Interviewer: The target is a GNAT family N-acetyltransferase, possibly a single domain of it.
Target sequence: MGRLIRLDRTGHTTLTEWSATDPEAHETAAAAFRRELDSGMLASAPQADGTAEVVRELPVDAELVVLRRPIAGG
Starting binder sequence: SYYYSYYVTNGDDNYIVGVYPNDDGTITVLIEKYLGDDLKMMKIIKLPKSEIDEEKDTLIFTDDGIEFTVILEYED

Here is the predicted structure of the unmutated complex.
């Protein structure tokens, strides 16, 4: 079960969910994912061991994908 | 809207912390650890909004033995 969340000025929002065994749900989630990236959001996938990476496509097997606006660090 | 930068340099490691207020009196805190430009770790925690010092616009919290001091900066 994968989950796409967005963090923004309204807080924590779950946009959609999918599973690797439901390609239609993943396709719907991928469309939402693409729309968010097109609006300027940065997407990352934390892994079970706490490591994380930036993603450009919605991974079928990810458990969580996090969208947020890029934060300019000092 | 709130978002924040908090940098702790220990060797090449630095952290970026985002703070996102929810409608239920909590805040979602996103902790990102970078090595240079490479995202290495990401963690989400939830704290009461009352943890924010509104006079100083500062959030101080501890996660995994590391104390973070986050200066709140508003976008907009």
């Amino acid at each position: 079960m994968g989950r796409l969340i967005r963090l923004d000025r309204t807080g924590h929002t779950t946009l959609t969910e999918w599973s690797a065994t439901d390609p239609e749900a993943h396709e719907t989630a991928a469309a939402a994912f693409r729309r968010e990236l097109d609006s300027g959001m940065l997407a990352s996938a934390p892994q079970a061991d706490g490591t994380a990476e930036v993603v450009r496509e919605l991974p079928v097997d990810a458990e969580l994908v996090v969208l947020r606006r890029p934060i300019a660090g000092g | 809207s709130y978002y924040y930068s908090y940098y702790v340099t220990n060797g090449d490691d630095n952290y970026i912390v985002g703070v996102y207020p929810n409608d239920d009196g909590t805040i979602t805190v996103l902790i990102e650890k970078y090595l240079g430009d490479d995202l290495k770790m990401m963690k989400i925690i939830k704290l009461p909004k009352s943890e924010i010092d509104e006079e100083k616009d500062t959030l101080i919290f501890t996660d995994d033995g590391i104390e973070f001091t986050v200066i709140l900066e508003y976008e907009d």
Every structure and every change in binding discussed here is computed, and no measurement has confirmed any of them. Trial 1 makes two substitutions in the starting design, S1P and G18D. How does the pair fare?

Designer: It is predicted to weaken binding by a large margin, so the working design is still the starting one. S1 sits in the binder's N-terminal loop, where it hydrogen-bonds to the target's R9 and lies against it. G18, in the binder's second strand, has no steady contact with the target. With both changes in place the model can't settle on a reliable complex, so there are no new contacts to read. Proline lacks serine's hydroxyl, which may cost the hydrogen bond to R9, but the pair can't be split into separate effects.

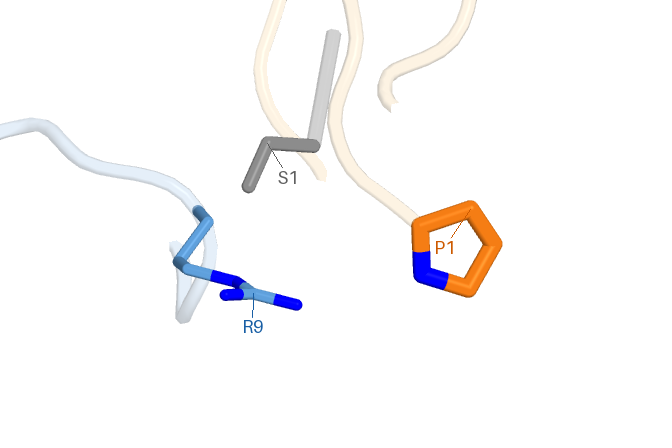
S1P beside the target's R9, laid onto the earlier design's pose, with the old side chain in gray, the new one in orange and the target in blue. Only one of the repeated predictions is pictured each time, with dashes for its possible hydrogen bonds; only those that persist from model to model count as bonds in the text.

Interviewer: Trial 2 is a single substitution, K46I. What does it do?

Designer: Very little: binding is predicted to stay about the same, and K46 remains in the working design. This residue is in the binder's fourth strand and has no steady contact with the target. The isoleucine that replaces it only grazes the target's H12. Swapping a charged side chain for a greasy one probably matters little here because neither has much to hold on to.

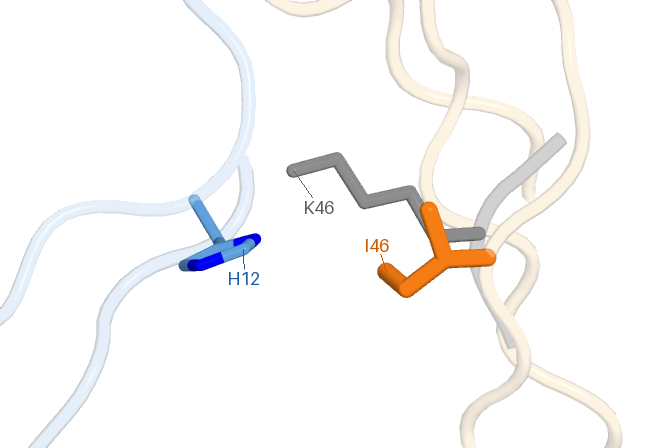
K46I near the target's H12.

Interviewer: Trial 3 brings S5P and M41A together. Where does that leave the design?

Designer: The pair is superior by the score, a plain gain, and both substitutions are carried forward. S5, in the N-terminal loop, makes only slight contact with the target's I71, whereas P5 rests firmly against it. M41 is in the fourth strand, lightly touching G50, T51 and A52 of the target, and A41 touches the same three just as lightly. The visible change is therefore at position 5, where proline offers I71 a less polar surface than serine does. That is suggestive only, since neither substitution is tested alone.

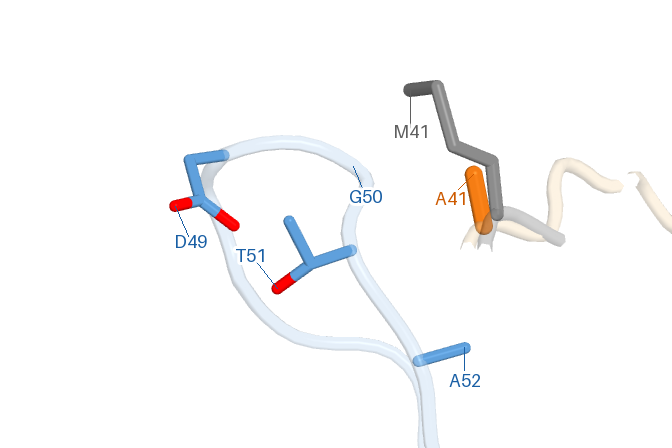
M41A beside the target's D49, G50, T51 and A52.

Interviewer: Trial 4 works on that updated design with I44L. Does the swap register?

Designer: Hardly; the prediction is for about the same binding, so I44 stays. In the fourth strand, I44 packs against the target's V66. L44 spreads itself more thinly, with light contacts to I5, L7, L64 and V66, while the binder's T28 loses its packing on L7. Isoleucine and leucine are both greasy and equal in size, which may be why this nonpolar patch accepts either.

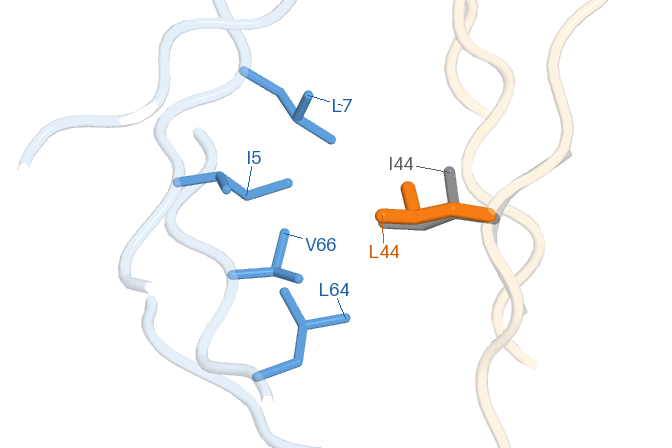
I44L among the target's I5, L7, L64 and V66.

Interviewer: Trial 5 returns to position 41 with A41P. What is the result?

Designer: Far inferior by the score, so A41 is kept. The alanine is in the fourth strand and only lightly touches the target's G50, T51 and A52, so little side-chain contact is at stake. With proline, no dependable arrangement of the two chains emerges. The likely trouble is in the backbone: proline is rigid and has no backbone NH, which suits a strand poorly.

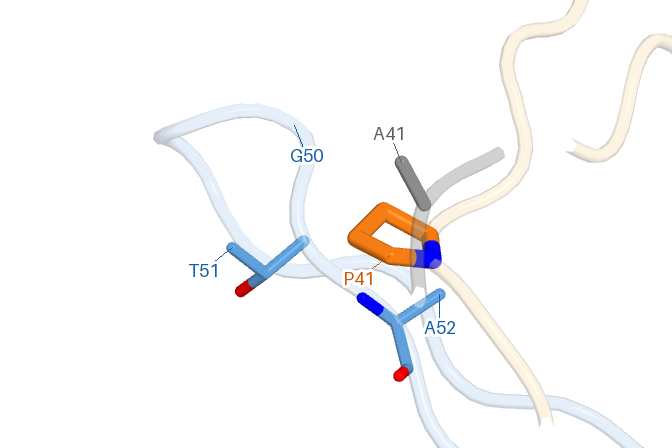
A41P near the target's G50, T51 and A52, laid onto the earlier design's pose.

Interviewer: Trial 6 moves one residue along, to K40I. Does losing the charge matter?

Designer: Apparently not. Binding is predicted to be about the same, and the working design keeps K40. What this fourth-strand residue gives the interface is a hydrogen bond from its backbone to the backbone of the target's A52, and I40 makes the same bond. Since the contact doesn't involve the side chain, it is reasonable to infer that the side chain can change without much effect.

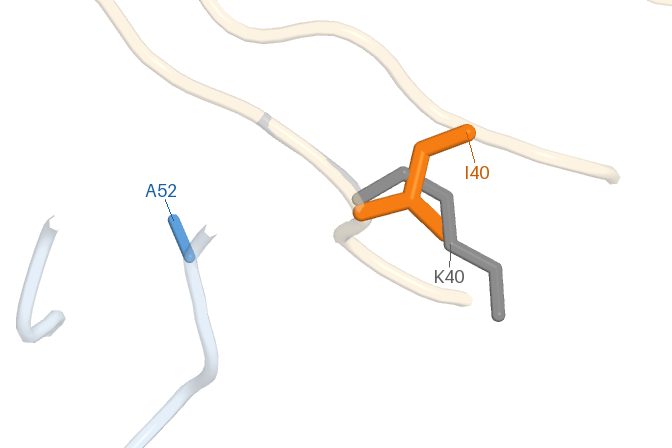
K40I beside the target's A52.

Interviewer: Trial 7 pairs Y20W with N22R. How do they do?

Designer: Together they are predicted to weaken binding greatly, and neither is kept. Both residues are in the second strand. Y20 packs on the target's L7, D8 and G11, and the side chain of N22 hydrogen-bonds to the backbone of H12. The model finds no trustworthy pose for the double variant. Both replacements are larger than what they replace, so crowding is a plausible cause, though this trial can't say at which position.

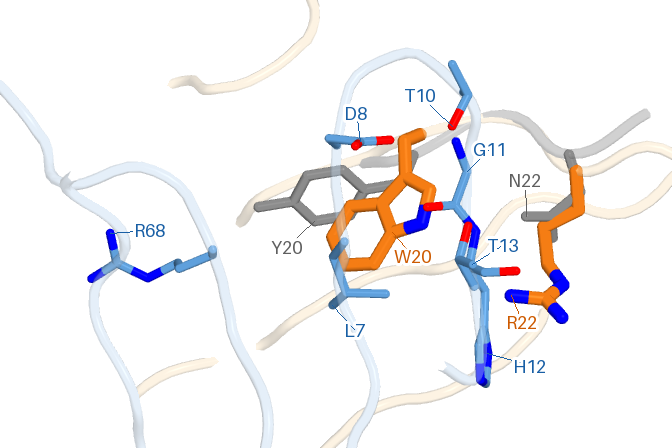
Y20W and N22R near the target's L7, D8, T10, G11, H12, T13 and R68, laid onto the earlier design's pose.

Interviewer: Trial 8 takes position 20 by itself, with Y20H. What happens?

Designer: The single substitution is far inferior by the score, so Y20 stays. The tyrosine packs on L7, D8 and G11 of the target; once histidine replaces it, the predicted complex is too uncertain to show what remains of those contacts. Histidine is also aromatic, but its ring is smaller and more polar, so it probably covers L7 less well. Here the large loss belongs to position 20 alone.

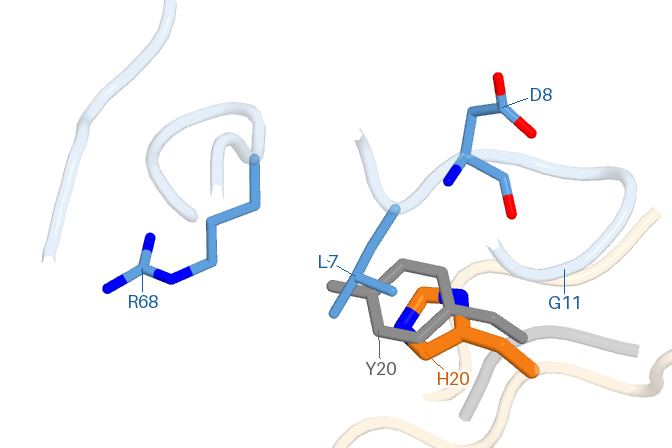
Y20H among the target's L7, D8, G11 and R68.

Interviewer: Trial 9 changes two neighbors, K40H and A41Q. Is there any effect?

Designer: None to speak of: binding is predicted to hold about level, and the working design is unchanged. H40 keeps the backbone-to-backbone hydrogen bond with the target's A52. At position 41, alanine's light touches on G50, T51 and A52 give way to glutamine packing on G50. The extra contact brings no predicted benefit, perhaps because G50, a glycine, has no side chain to engage.

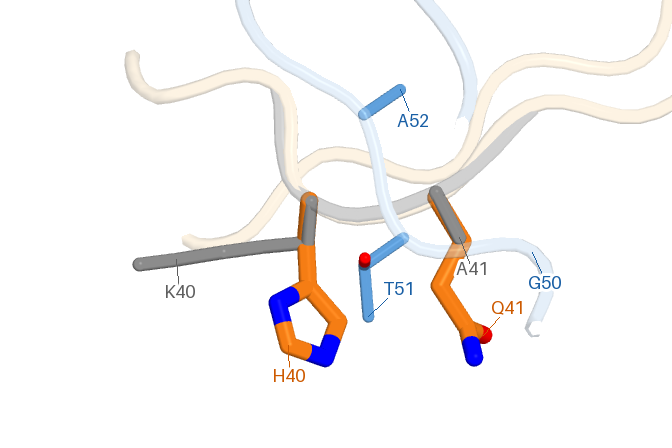
K40H and A41Q near the target's G50, T51 and A52.

Interviewer: Trial 10 combines S1T with L39H. What does the prediction say?

Designer: It says binding weakens by a large margin, and both original residues remain. In the working design, S1 lies against the target's R9 from the N-terminal loop, and L39, in the fourth strand, packs on A52, E53 and V54. The double variant gives no pose firm enough to interpret. Threonine is close to serine in chemistry, while histidine is much more polar than leucine, so L39H looks the likelier source of harm. That is an inference, because the two are never separated.

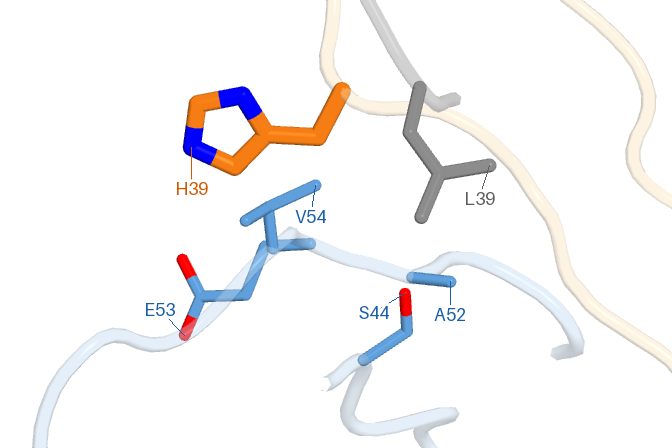
L39H near the target's S44, A52, E53 and V54, laid onto the earlier design's pose.

Interviewer: Trial 11 makes Y7I and M42Y at once. How does that compare with the working design?

Designer: It is far inferior by the score, and neither substitution is adopted. Y7, in the first strand, packs on the target's I71. M42, in the fourth, packs on S44, P46, A52 and V66, and its backbone hydrogen-bonds to the backbone of G50. The modelled complex loses its certainty, so the fate of these contacts is unknown. Tyrosine is bulkier and more rigid than methionine and may not fit among so many neighbors, but Y7I could share the blame.

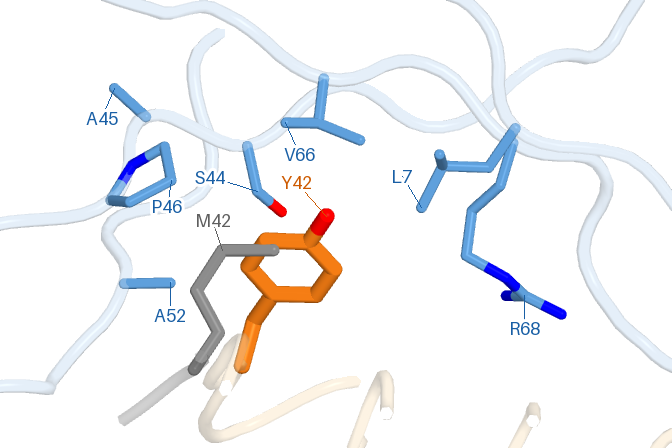
M42Y among the target's L7, S44, A45, P46, A52, V66 and R68.

Interviewer: Trial 12 puts Y20H together with L39F. Does phenylalanine at 39 change the picture?

Designer: No, the pair is predicted to weaken binding greatly, and the working design stands. Y20's packing on the target's L7, D8 and G11 and L39's packing on A52, E53 and V54 are both put at risk, and again no reliable pose replaces them. Y20H alone already brings a large predicted loss, which is enough to account for this result. What L39F does by itself remains open.

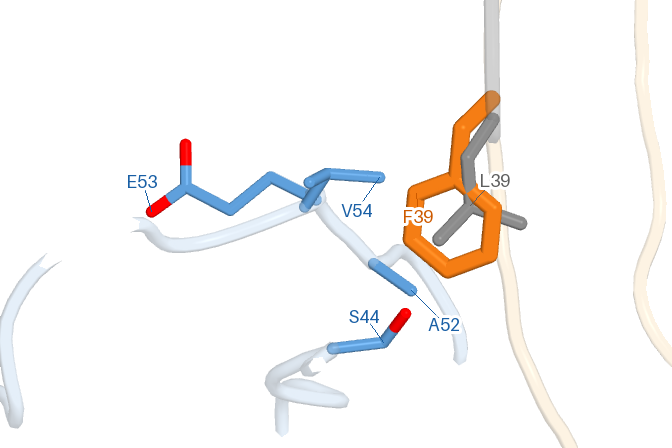
L39F near the target's S44, A52, E53 and V54, laid onto the earlier design's pose.

Interviewer: Trial 13 tries the same two positions with Y20M and L39Y. What comes of it?

Designer: Another large predicted loss, with both original residues retained. The contacts at stake are the same: Y20 with L7, D8 and G11, and L39 with A52, E53 and V54. The model offers no confident replacement for either set. Methionine is greasy but has no aromatic ring, which may be part of what Y20 provides. With both positions changed, though, the loss can't be assigned to one.

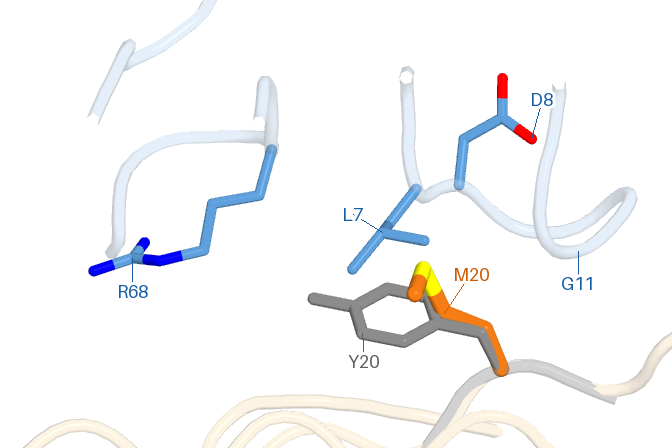
Y20M near the target's L7, D8, G11 and R68, laid onto the earlier design's pose.

Interviewer: Trial 14 tests M42Y without Y7I. Does that settle the earlier question?

Designer: In part. M42Y alone is far inferior by the score, so M42 stays, and this substitution is enough to explain the earlier double result. Whether Y7I adds harm is still unknown. The methionine packs on the target's S44, P46, A52 and V66 while its backbone pairs with G50, and the tyrosine variant has no well-defined pose. The inference about bulk still fits: a flexible, greasy chain seems to suit this spot better than a rigid ring.

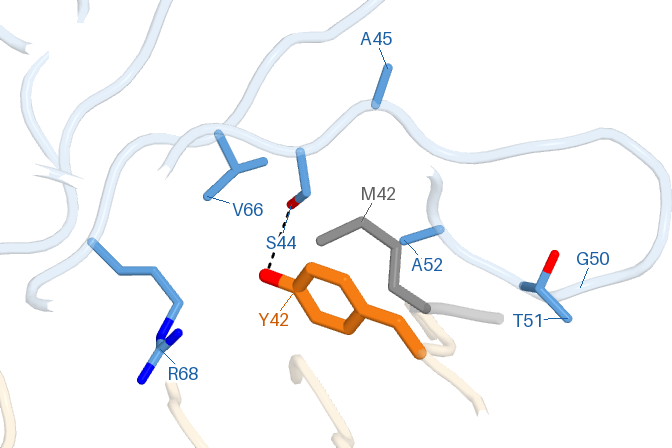
M42Y among the target's S44, A45, G50, T51, A52, V66 and R68.

Interviewer: Trial 15 goes back to position 18, this time with G18F. What is the outcome?

Designer: G18F is predicted to strengthen binding, a plain improvement, and it joins S5P and M41A in the working design. The glycine, in the second strand, makes no steady contact with the target, while F18 packs on R68 and I71. There is a cost: Y7 no longer packs on I71, Y20 loses G11, and T28 loses its packing on L7. A large aromatic side chain probably gains more by covering R68 and I71 than those losses take away.

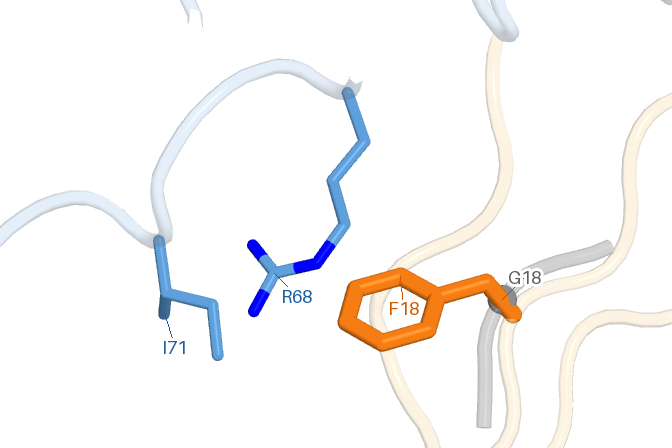
G18F beside the target's R68 and I71.

Interviewer: Trial 16 starts from that design and makes T28S and D57N. How do they score?

Designer: They are inferior, by a plain margin, and are not kept. T28, in the third strand, lightly touches the target's L7 and H12, and S28 does the same. D57 is in a loop with no steady target contact, and N57 has none either. The contacts don't explain the drop. Serine is slightly smaller than threonine, and asparagine lacks aspartate's charge, but nothing shows which change matters.

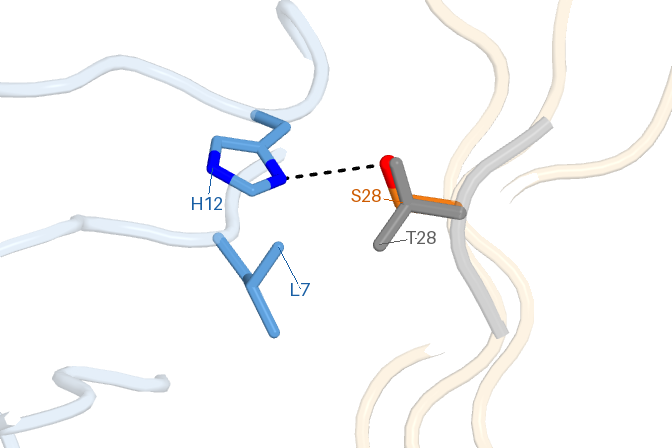
T28S near the target's L7 and H12.

Interviewer: Trial 17 pairs Y7E with D13Y. Does either one make itself felt?

Designer: Not as a pair: predicted binding is about the same, and the working design stays as it is. Y7 now only brushes the target's I71, and E7 gives up even that. Position 13, in the second strand, has no steady target contact before or after. Elsewhere the binder's E32 gains packing on R68, which may offset the small loss at I71.

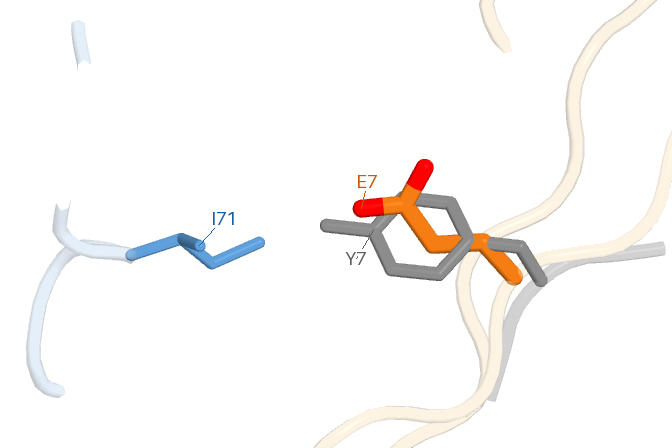
Y7E near the target's I71.

Interviewer: Trial 18 alters two residues introduced earlier, with P5T and F18L. What does that do?

Designer: It is predicted to weaken binding, again by a plain margin, so P5 and F18 both stay. P5 packs on the target's I71, while T5 only touches it lightly. L18 still packs on R68 and I71, as F18 does. Nearby, the backbone of P21 gains a hydrogen bond to the backbone of G11, but the side chain of N22 loses its bond to the backbone of H12. Threonine is more polar than proline, which may explain the weaker hold on I71, though the overall drop can't be pinned on one substitution.

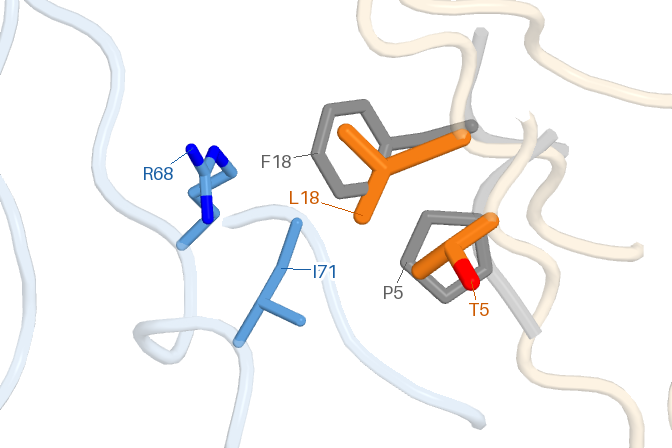
F18L and P5T beside the target's R68 and I71.

Interviewer: Trial 19 combines Y7E with T28S. How does this pair turn out?

Designer: It is far inferior by the score, and the working design keeps Y7 and T28. E7 loses the light touch on the target's I71, and S28 keeps its slight contact with H12 but not the one with L7. Those are small changes for so large a predicted loss, so the contacts don't account for it. Each substitution has appeared before with a different partner, but never alone, so how they combine is uncertain.

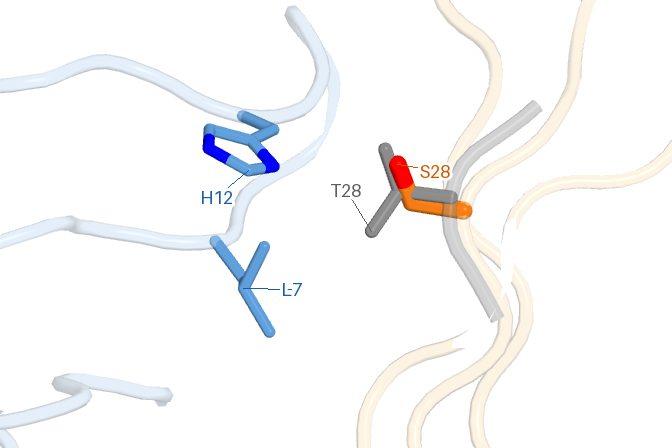
T28S near the target's L7 and H12.

Interviewer: Which design stands at the end, and what sets it apart from the start?

Designer: The best is the working design from trial 15, which carries S5P, M41A and G18F. It is predicted to bind far more strongly than the starting design, and its modelled interface is confident.
Final binder sequence: SYYYPYYVTNGDDNYIVFVYPNDDGTITVLIEKYLGDDLKAMKIIKLPKSEIDEEKDTLIFTDDGIEFTVILEYED

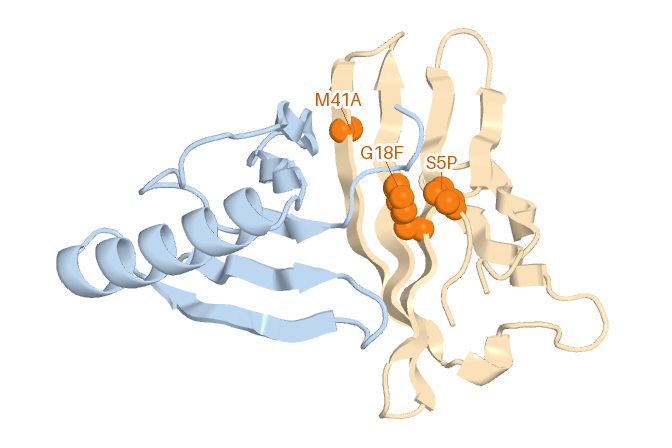
The whole final complex, with the target in pale blue, the binder in pale orange, and the side chains at the substituted positions 5, 18 and 41 as orange spheres.

Interviewer: What, then, does this target want from a binder?

Designer: The predictions favor greasy side chains over its nonpolar surface. M42 packs on S44, P46, A52 and V66, and tyrosine there is costly even alone. I44 covers V66, and leucine does about as well. L39 packs on A52, E53 and V54; histidine, phenylalanine and tyrosine all appear in much weaker designs, but always with a second substitution, so leucine is the cautious choice rather than a proven need.

Y20, over L7 and D8, is best left as tyrosine: histidine alone brings a large predicted loss, and tryptophan and methionine fail in company. Around I71, the predictions favor a large aromatic residue at position 18, which also covers R68. Proline at position 5 looks helpful, though its effect is never isolated.

The target's arginines call for acidic or hydrogen-bonding partners. In the final model E32 forms a salt bridge with R68, Y34 hydrogen-bonds to R68, and E75 forms salt bridges with R9 and R69. N22 hydrogen-bonds to the backbone of H12, and the one trial that replaces it, alongside Y20W, does badly.

At the strand edge near A52, the backbone matters more than the side chain. Position 40 accepts isoleucine, and also histidine when paired with A41Q, while proline at 41 is to be avoided. T28 is also safer left alone, since both pairs containing T28S score worse, for reasons the contacts don't show.